# Reshaping a nanobody against an archaeal peroxiredoxin

The target is a peroxiredoxin from the TACK group of archaea, possibly a single domain of it.

Target sequence: MKQCEQERVAIIINSTSYDRVDYALTIASTSAALGKEVHVLFTYGAIHRLLKGKADEIGEETNPWIRETFTKQLEKGFPKISEKLINLKKFDGKIYACVAAMALHNIIKDELVDEVNNVTGIAAFLEAAEGASMTLYV

Starting nanobody: QVQLVESGGGLVQAGGSLRLSCAASGSLAGIDFMGWYRQAPGKERELVAAIFLRTGRTYYADSVKGRFTISRDNAKNTVYLQMNSLKPEDTAVYYCAAEDIRRLRAYWGQGTQVTVSS

Computed backbone of the complex, before any changes:
Amino acid sequence: MKQCEQERVAIIINSTSYDRVDYALTIASTSAALGKEVHVLFTYGAIHRLLKGKADEIGEETNPWIRETFTKQLEKGFPKISEKLINLKKFDGKIYACVAAMALHNIIKDELVDEVNNVTGIAAFLEAAEGASMTLYV
Amino acid sequence: QVQLVESGGGLVQAGGSLRLSCAASGSLAGIDFMGWYRQAPGKERELVAAIFLRTGRTYYADSVKGRFTISRDNAKNTVYLQMNSLKPEDTAVYYCAAEDIRRLRAYWGQGTQVTVSS
């Protein structure tokens, strides 16, 4: 390699569905563990996964056929979304709350988990994502 | 299209005040919010304050709550950031932004330097 540049990964999470958020965070954590610069934005309904005490709830937002599968996985001690948020931060992944999503859902910063690094708009996030080796929308 | 011009930055002593202005030219149709970001050397750009144009709802970063106030003058298409009780930690380049969420577009000002000396 001719340059020591950290590859950037940008992930926009729009879905509130437990399974989609769970897998998106697995991609984020794996990428960060491989030494990549990871940025994850929670927007629209996904913002609810950043509310204190709400990250791990499995309900009507999750497809009924998958809901039971993930409920059983949690009973077996598989990592839950809240734990994946903590682990992502441990790998220096950046977790962003979308300010427009907060406004839409009448959420204030104090209600969000401590793992949230910043509140930002989508436009600033997309500029941070410019030149990313991987950009994912979930 | 929207063009943004910032003014009001400068050097100020800790505890002092500055008022930043962001004049918008062109149409604000489709713009959801206007706000101020700041970026200190070696740091990521941080949203400091925002005002949603339809509702007037505001957002402030925890680090500036109670000290900074965002406001707008509809007649002049201008957004202001009143910065009181300034601290050395507020030293940064401040950027005005206008964001269109549906089109995933932002319009940025040129940036204005704010330097707070101890």

The site is a largely nonpolar surface formed by the target's Val99, Ala100, Met102 and Ala103 and the stretch from Val119 to Leu126, bordered by polar residues such as Asn106, Lys109 and Glu127. Numbering runs sequentially along each chain, without an antibody scheme. All structures and outcomes here come from prediction, not experiment. Each candidate changes nanobody residues in the incumbent, the best design so far, and is compared with it.

## Candidate 1

In Phe52Trp + Ile101Met + Leu104Ile + Ala106Ile, CDR2's Phe52 starts against target Val99, Ala100 and Ala103, while the CDR3 residues touch target Ala100, Ile122 and Ala123, respectively. The candidate ranks far worse, with no reliable docking. Tryptophan may crowd its patch, but no change is isolated.

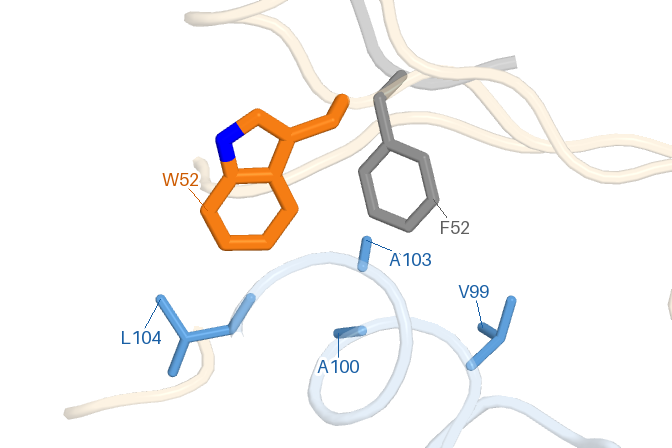
Phe52Trp near target Val99, Ala100 and Ala103, with the old side chain gray, the new one orange and target residues blue. The close-ups each come from a single predicted structure, whose polar contacts are dashed; the discussion ignores those that don't recur across predictions.

## Candidate 2

Arg57Ala + Ile101Phe + Arg102Ser + Arg103Ser removes a CDR2 arginine that lies on target Ala103 and hydrogen-bonds to Asn106 and the Ile107 backbone. Ile101 touches target Ala100; the CDR3 arginines have no lasting partners. It comes out far behind. Phe101 reaches target Tyr44 and Leu104, but Ala57 touches nothing and Phe52 leaves target Val99 and Ala100. The new packing apparently cannot repay those losses.

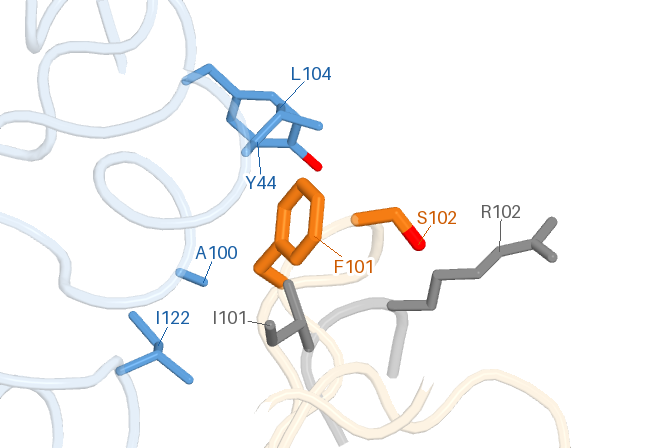
Ile101Phe + Arg102Ser near target Tyr44, Ala100 and Leu104.

## Candidate 3

Phe33Met + Glu99Ala + Ile101Phe + Arg105Thr alters CDR1's contact with target Val99 and CDR3's with Ala100. Glu99 lies over target Gly121 and hydrogen-bonds to the Ala123 backbone, a residue Arg105 only grazes. The prediction puts it far behind and cannot place it confidently. Alanine cannot replace the glutamate's hydrogen bonding, one plausible cause.

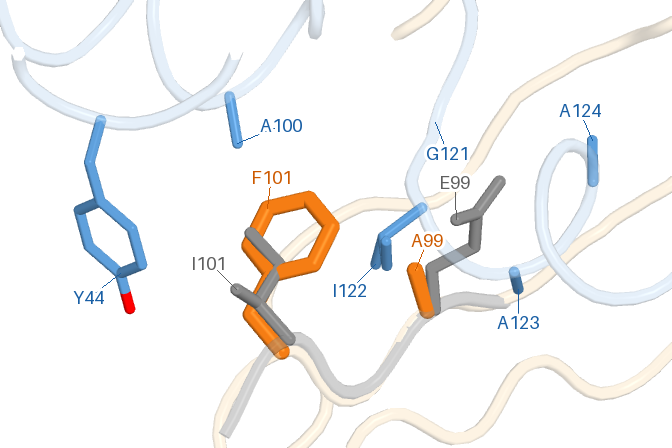
Ile101Phe + Glu99Ala, overlaid on the earlier pose, near target Ala100 and Gly121 to Ala124.

## Candidate 4

Phe33Met + Phe52Tyr + Glu99Ala + Arg105Ser changes both rings on target Val99 and both residues beside Ala123. This also ranks far worse, without a dependable pose. Phe33Met and Glu99Ala, shared with candidate 3, are joint suspects.

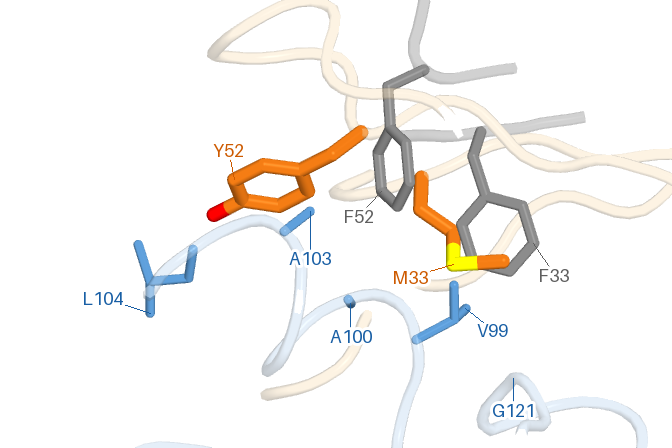
Phe52Tyr + Phe33Met near target Val99, Ala100 and Ala103.

## Candidate 5

Leu104Phe + Arg105Leu replaces the CDR3 residues resting on target Ile122 and brushing Ala123. It falls far behind. Phe104 scarcely reaches Ile122 and Leu105 finds no partner, suggesting that added hydrophobic bulk is little use unless its shape fits.

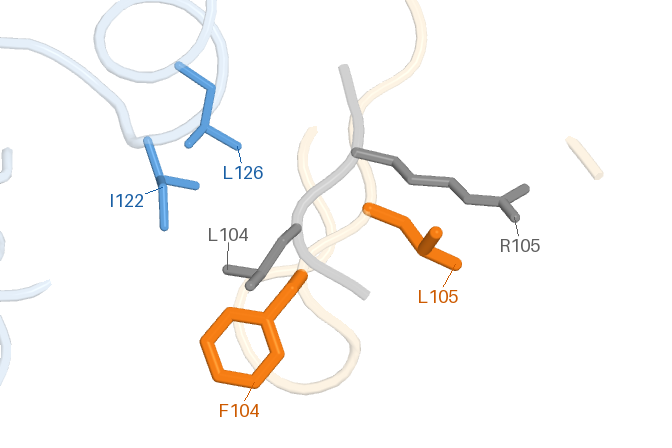
Leu104Phe + Arg105Leu near target Ile122 and Leu126.

## Candidate 6

Of the residues changed in Gly30Asp + Arg54Lys + Arg57Ala + Arg102Ser, only Arg57 holds the target, at Ala103, Asn106 and Ile107. The result ranks worse. Ser102's backbone and Ile101 pick up target Tyr44, but Ala57 is disengaged and framework Glu44 loses its hydrogen bond to target Tyr96. Losing Arg57 seems the likeliest cost.

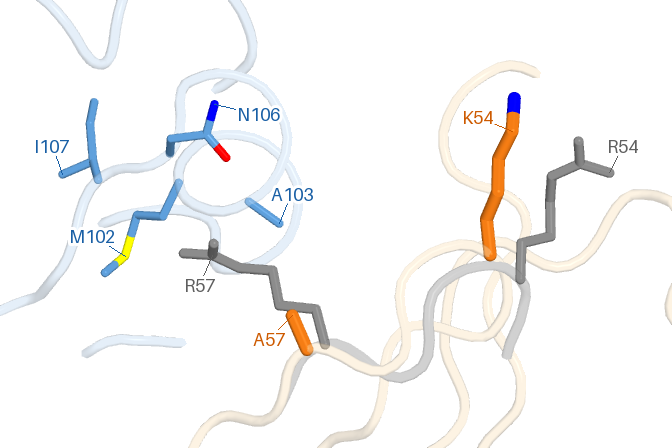
Arg57Ala + Arg54Lys near target Ala103, Asn106 and Ile107.

## Candidate 7

Phe33Trp + Tyr59Phe swaps two aromatics on target Val99; CDR2's Tyr59 also touches target Val119. It comes out ahead and becomes the incumbent. Trp33 stays on Val99, Phe59 adds target Met102, and framework Tyr37 gains a hydrogen bond to target Thr120. The rings may seat the nanobody more snugly on this nonpolar patch, though neither is tested alone.

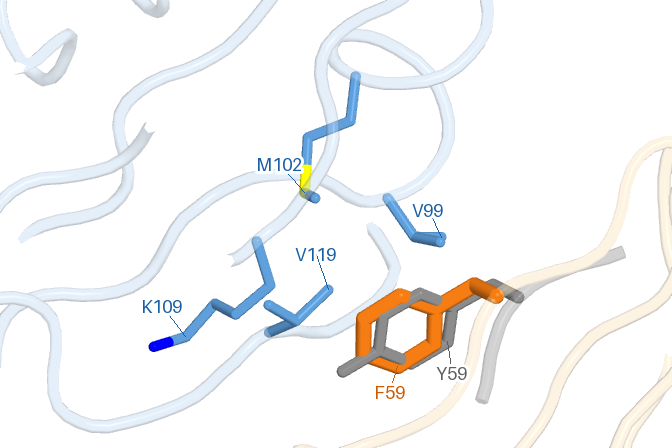
Tyr59Phe near target Val99, Met102 and Val119.

## Candidate 8

Trp33Phe + Phe59Tyr + Asp100Glu + Arg102Ala restores the original rings around target Val99 and changes two CDR3 residues lacking steady contacts. It ranks far worse. Despite some gains, including a salt bridge from Arg45 to target Glu127, contacts with target Met102 and Leu126 disappear, as does Tyr37's bond to Thr120. The reversions probably contribute, though the loop changes may too.

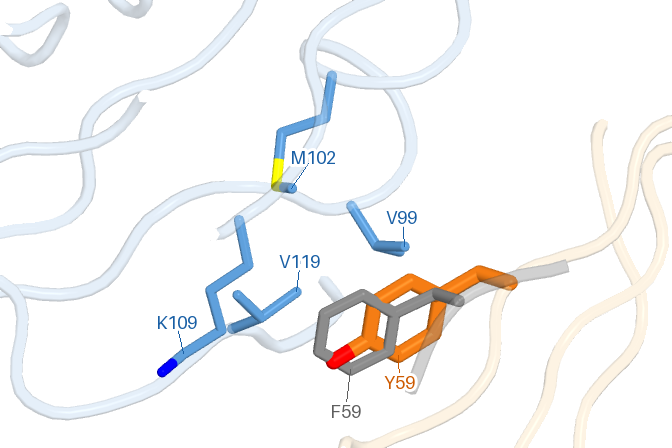
Phe59Tyr near target Val99, Met102 and Val119.

## Candidate 9

Arg57Ala + Phe59Tyr changes the CDR2 residues spanning target Ala103, Asn106 and Ile107, and Val99, Met102 and Val119, respectively. The prediction places it behind. Tyr59 keeps the phenylalanine's partners while Ala57 loses the arginine's, pointing to position 57 as the cause.

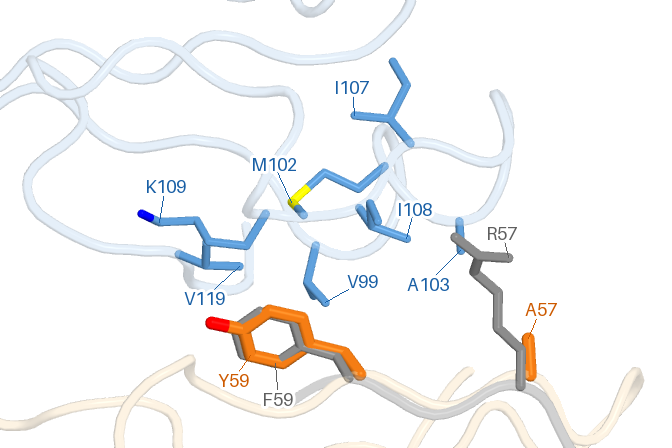
Phe59Tyr + Arg57Ala near target Val99, Met102, Ala103 and Ile107.

## Candidate 10

Phe52Gly + Arg57Gly + Phe59Tyr + Glu99Leu alters CDR2's contacts from target Val99 to Ile107, plus the glutamate now bonded to the backbones of target Ile122 and Ala123. It lands far behind, with no credible pose. Glycines offer no side-chain packing and leucine no side-chain hydrogen bonds, so several losses probably combine.

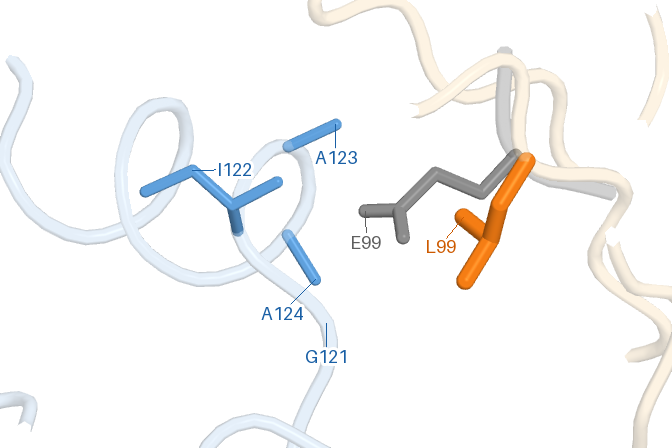
Glu99Leu, overlaid on the earlier pose, near target Gly121 to Ala124.

## Candidate 11

Arg57Glu + Phe59Tyr + Ile101Leu + Arg102Ser reverses the charge beside target Asn106, and changes the residues on Met102 and Ala100 along with an unengaged arginine. It ranks worse. Tyr59 and Leu101 preserve their packing, but Glu57 only skims target Ala103 and Asn106. A shorter carboxylate probably cannot replace arginine's hydrogen-bond donors.

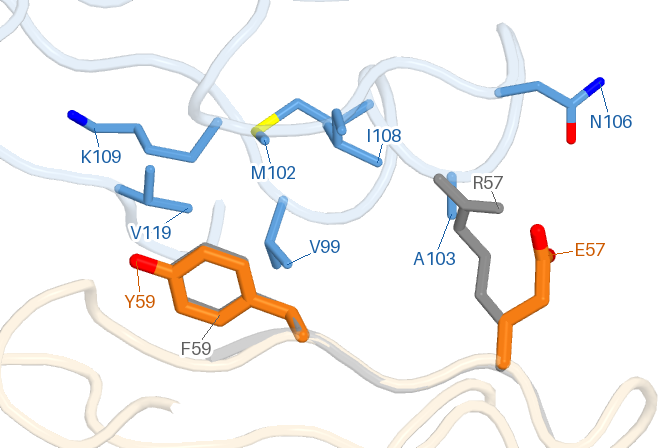
Phe59Tyr + Arg57Glu near target Met102, Ala103 and Asn106.

## Candidate 12

Trp33His + Arg57Ser + Phe59Ile + Leu104Trp shrinks side chains on target Val99, Asn106 and Met102, and enlarges the one on Ile122 and Leu126. This comes out far behind, its placement uncertain. Either lost packing or crowding could be responsible.

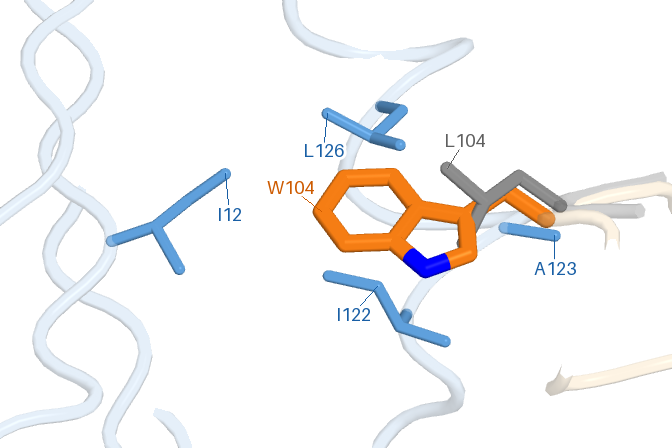
Leu104Trp, overlaid on the earlier pose, near target Ile122, Ala123 and Leu126.

## Candidate 13

Phe59Tyr + Ile101Thr + Arg105Lys + Ala106Ile changes the ring on target Val99, Met102 and Val119, the contact with Ala100, and both the light and the firmer touch on Ala123. It ranks better and takes over as incumbent. Tyr59, Thr101 and Lys105 keep their predecessors' partners, while Ile106 extends to target Ala124 and Glu127. That broader packing is the likeliest benefit, although the same isoleucine did not rescue candidate 1.

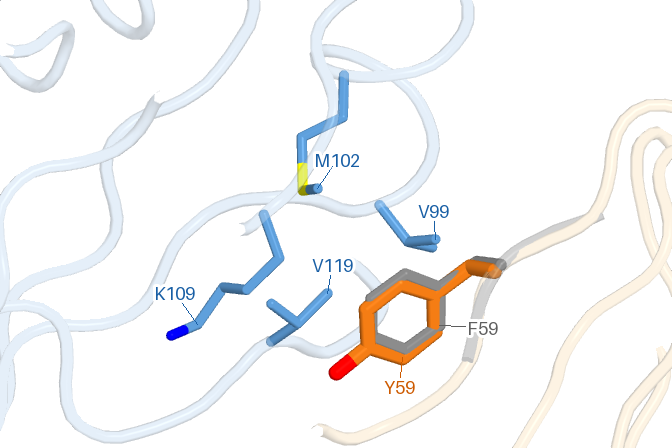
Phe59Tyr near target Val99, Met102 and Val119.

## Candidate 14

Arg57Tyr + Glu99Lys + Lys105Asn + Ile106Arg replaces the hydrogen-bonding side chains at target Ile107 and Ile122, plus the other residues along Ala123. It ranks far worse, and no convincing pose emerges. Lysine cannot accept hydrogen bonds from backbone amides as glutamate can, which may contribute.

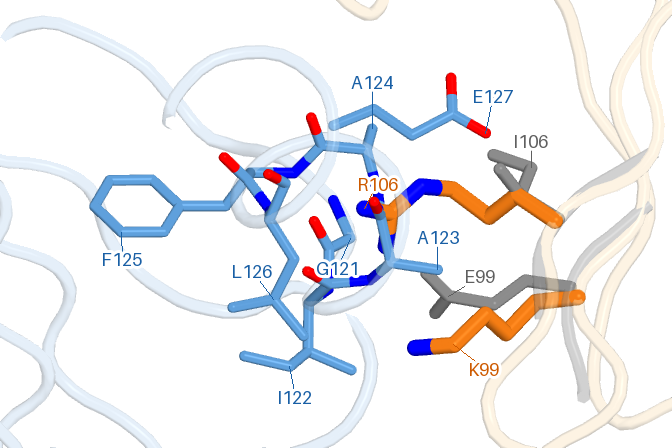
Ile106Arg + Glu99Lys, overlaid on the earlier pose, near target Gly121 to Glu127.

## Candidate 15

Trp33Ser + Phe52Ile removes two rings on target Val99, the second also covering Ala100 and Ala103. The candidate drops far behind and has no settled pose. With nothing else changed, at least one ring appears important, probably for covering these small nonpolar side chains.

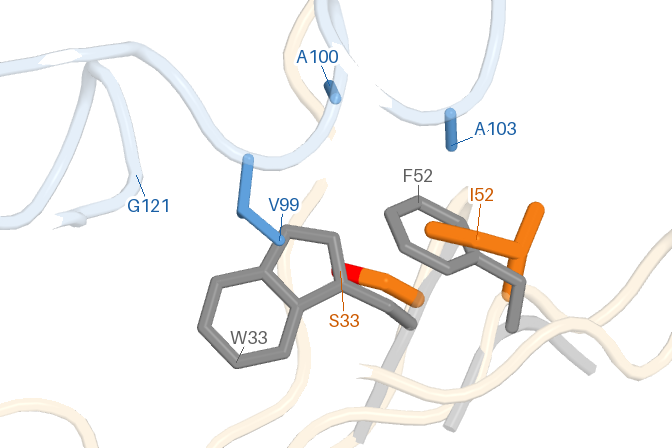
Phe52Ile + Trp33Ser near target Val99, Ala100 and Ala103.

## Candidate 16

Phe52Trp + Glu99Phe + Lys105Leu + Ile106Leu enlarges the ring on target Ala100 and changes the CDR3 residues around Ala123. The prediction ranks it far worse and finds no trustworthy docking. Crowding at 52 and lost hydrogen bonds at 99 are both plausible.

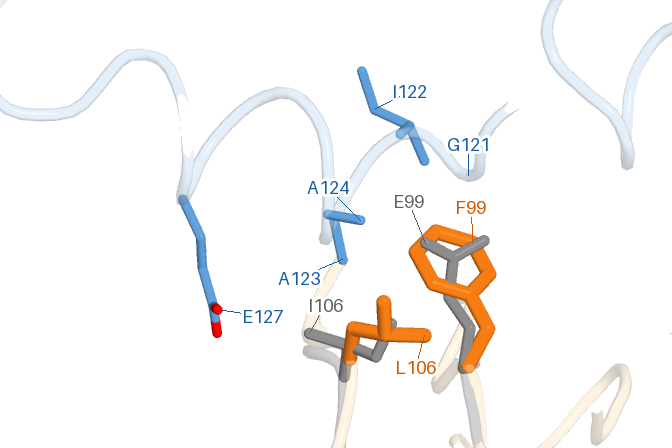
Glu99Phe + Ile106Leu, overlaid on the earlier pose, near target Gly121 to Ala124 and Glu127.

## Candidate 17

Phe52Tyr + Tyr59Trp + Thr101Ser + Ile106Arg alters both CDR2 rings on target Val99, the contact with Ala100, and the packing on Ala123, Ala124 and Glu127. It comes out far behind, without a secure pose, so there are no contacts to explain the result.

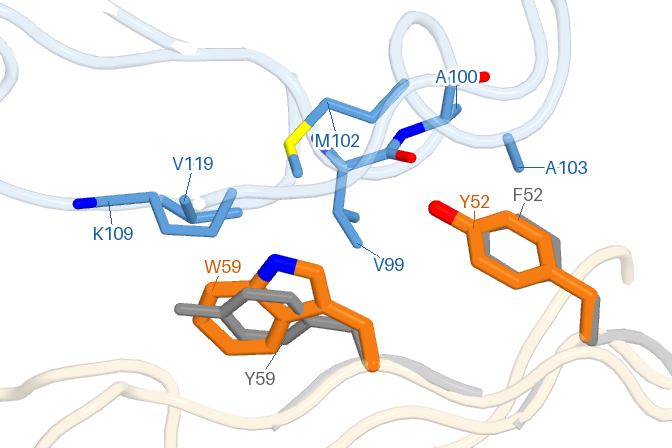
Tyr59Trp + Phe52Tyr, overlaid on the earlier pose, near target Val99, Met102 and Ala103.

## The final design

Candidate 13 is the best overall, ranking better than the start with a confidently predicted interface. It carries Phe33Trp + Ile101Thr + Arg105Lys + Ala106Ile, with position 59 back to tyrosine.

Final sequence: QVQLVESGGGLVQAGGSLRLSCAASGSLAGIDWMGWYRQAPGKERELVAAIFLRTGRTYYADSVKGRFTISRDNAKNTVYLQMNSLKPEDTAVYYCAAEDTRRLKIYWGQGTQVTVSS

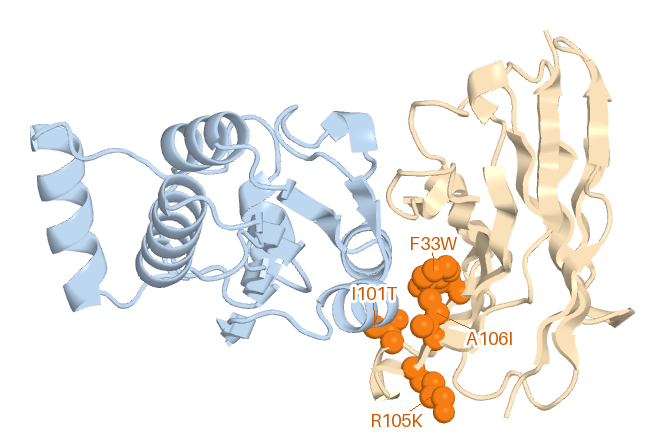
The final complex, target pale blue and nanobody pale orange, with side chains that differ from the start as orange spheres.

## What this target wants

The predictions favor an aromatic cluster around target Val99: tryptophan at 33, phenylalanine at 52, and tyrosine or phenylalanine at 59. They also favor Arg57, long enough to cross target Ala103 and hydrogen-bond to Asn106 and Ile107, and Glu99, which engages the backbone of target Ile122 and Ala123.

In CDR3, aliphatic Leu104 and Ile106 suit the stretch from target Ile122 to Glu127, while 101 accommodates isoleucine or threonine. The framework, never varied, contributes packing and hydrogen bonds through Tyr37, Leu47 and Trp108, and salt bridges from Asp62 and Lys65 to target Lys109 and Asp110.

The predictions argue against replacing Phe52, Arg57 or Glu99, shrinking position 33, or putting an aromatic at 104. Every such candidate ranks worse, although each carries other changes, so the preference at any one position remains an inference.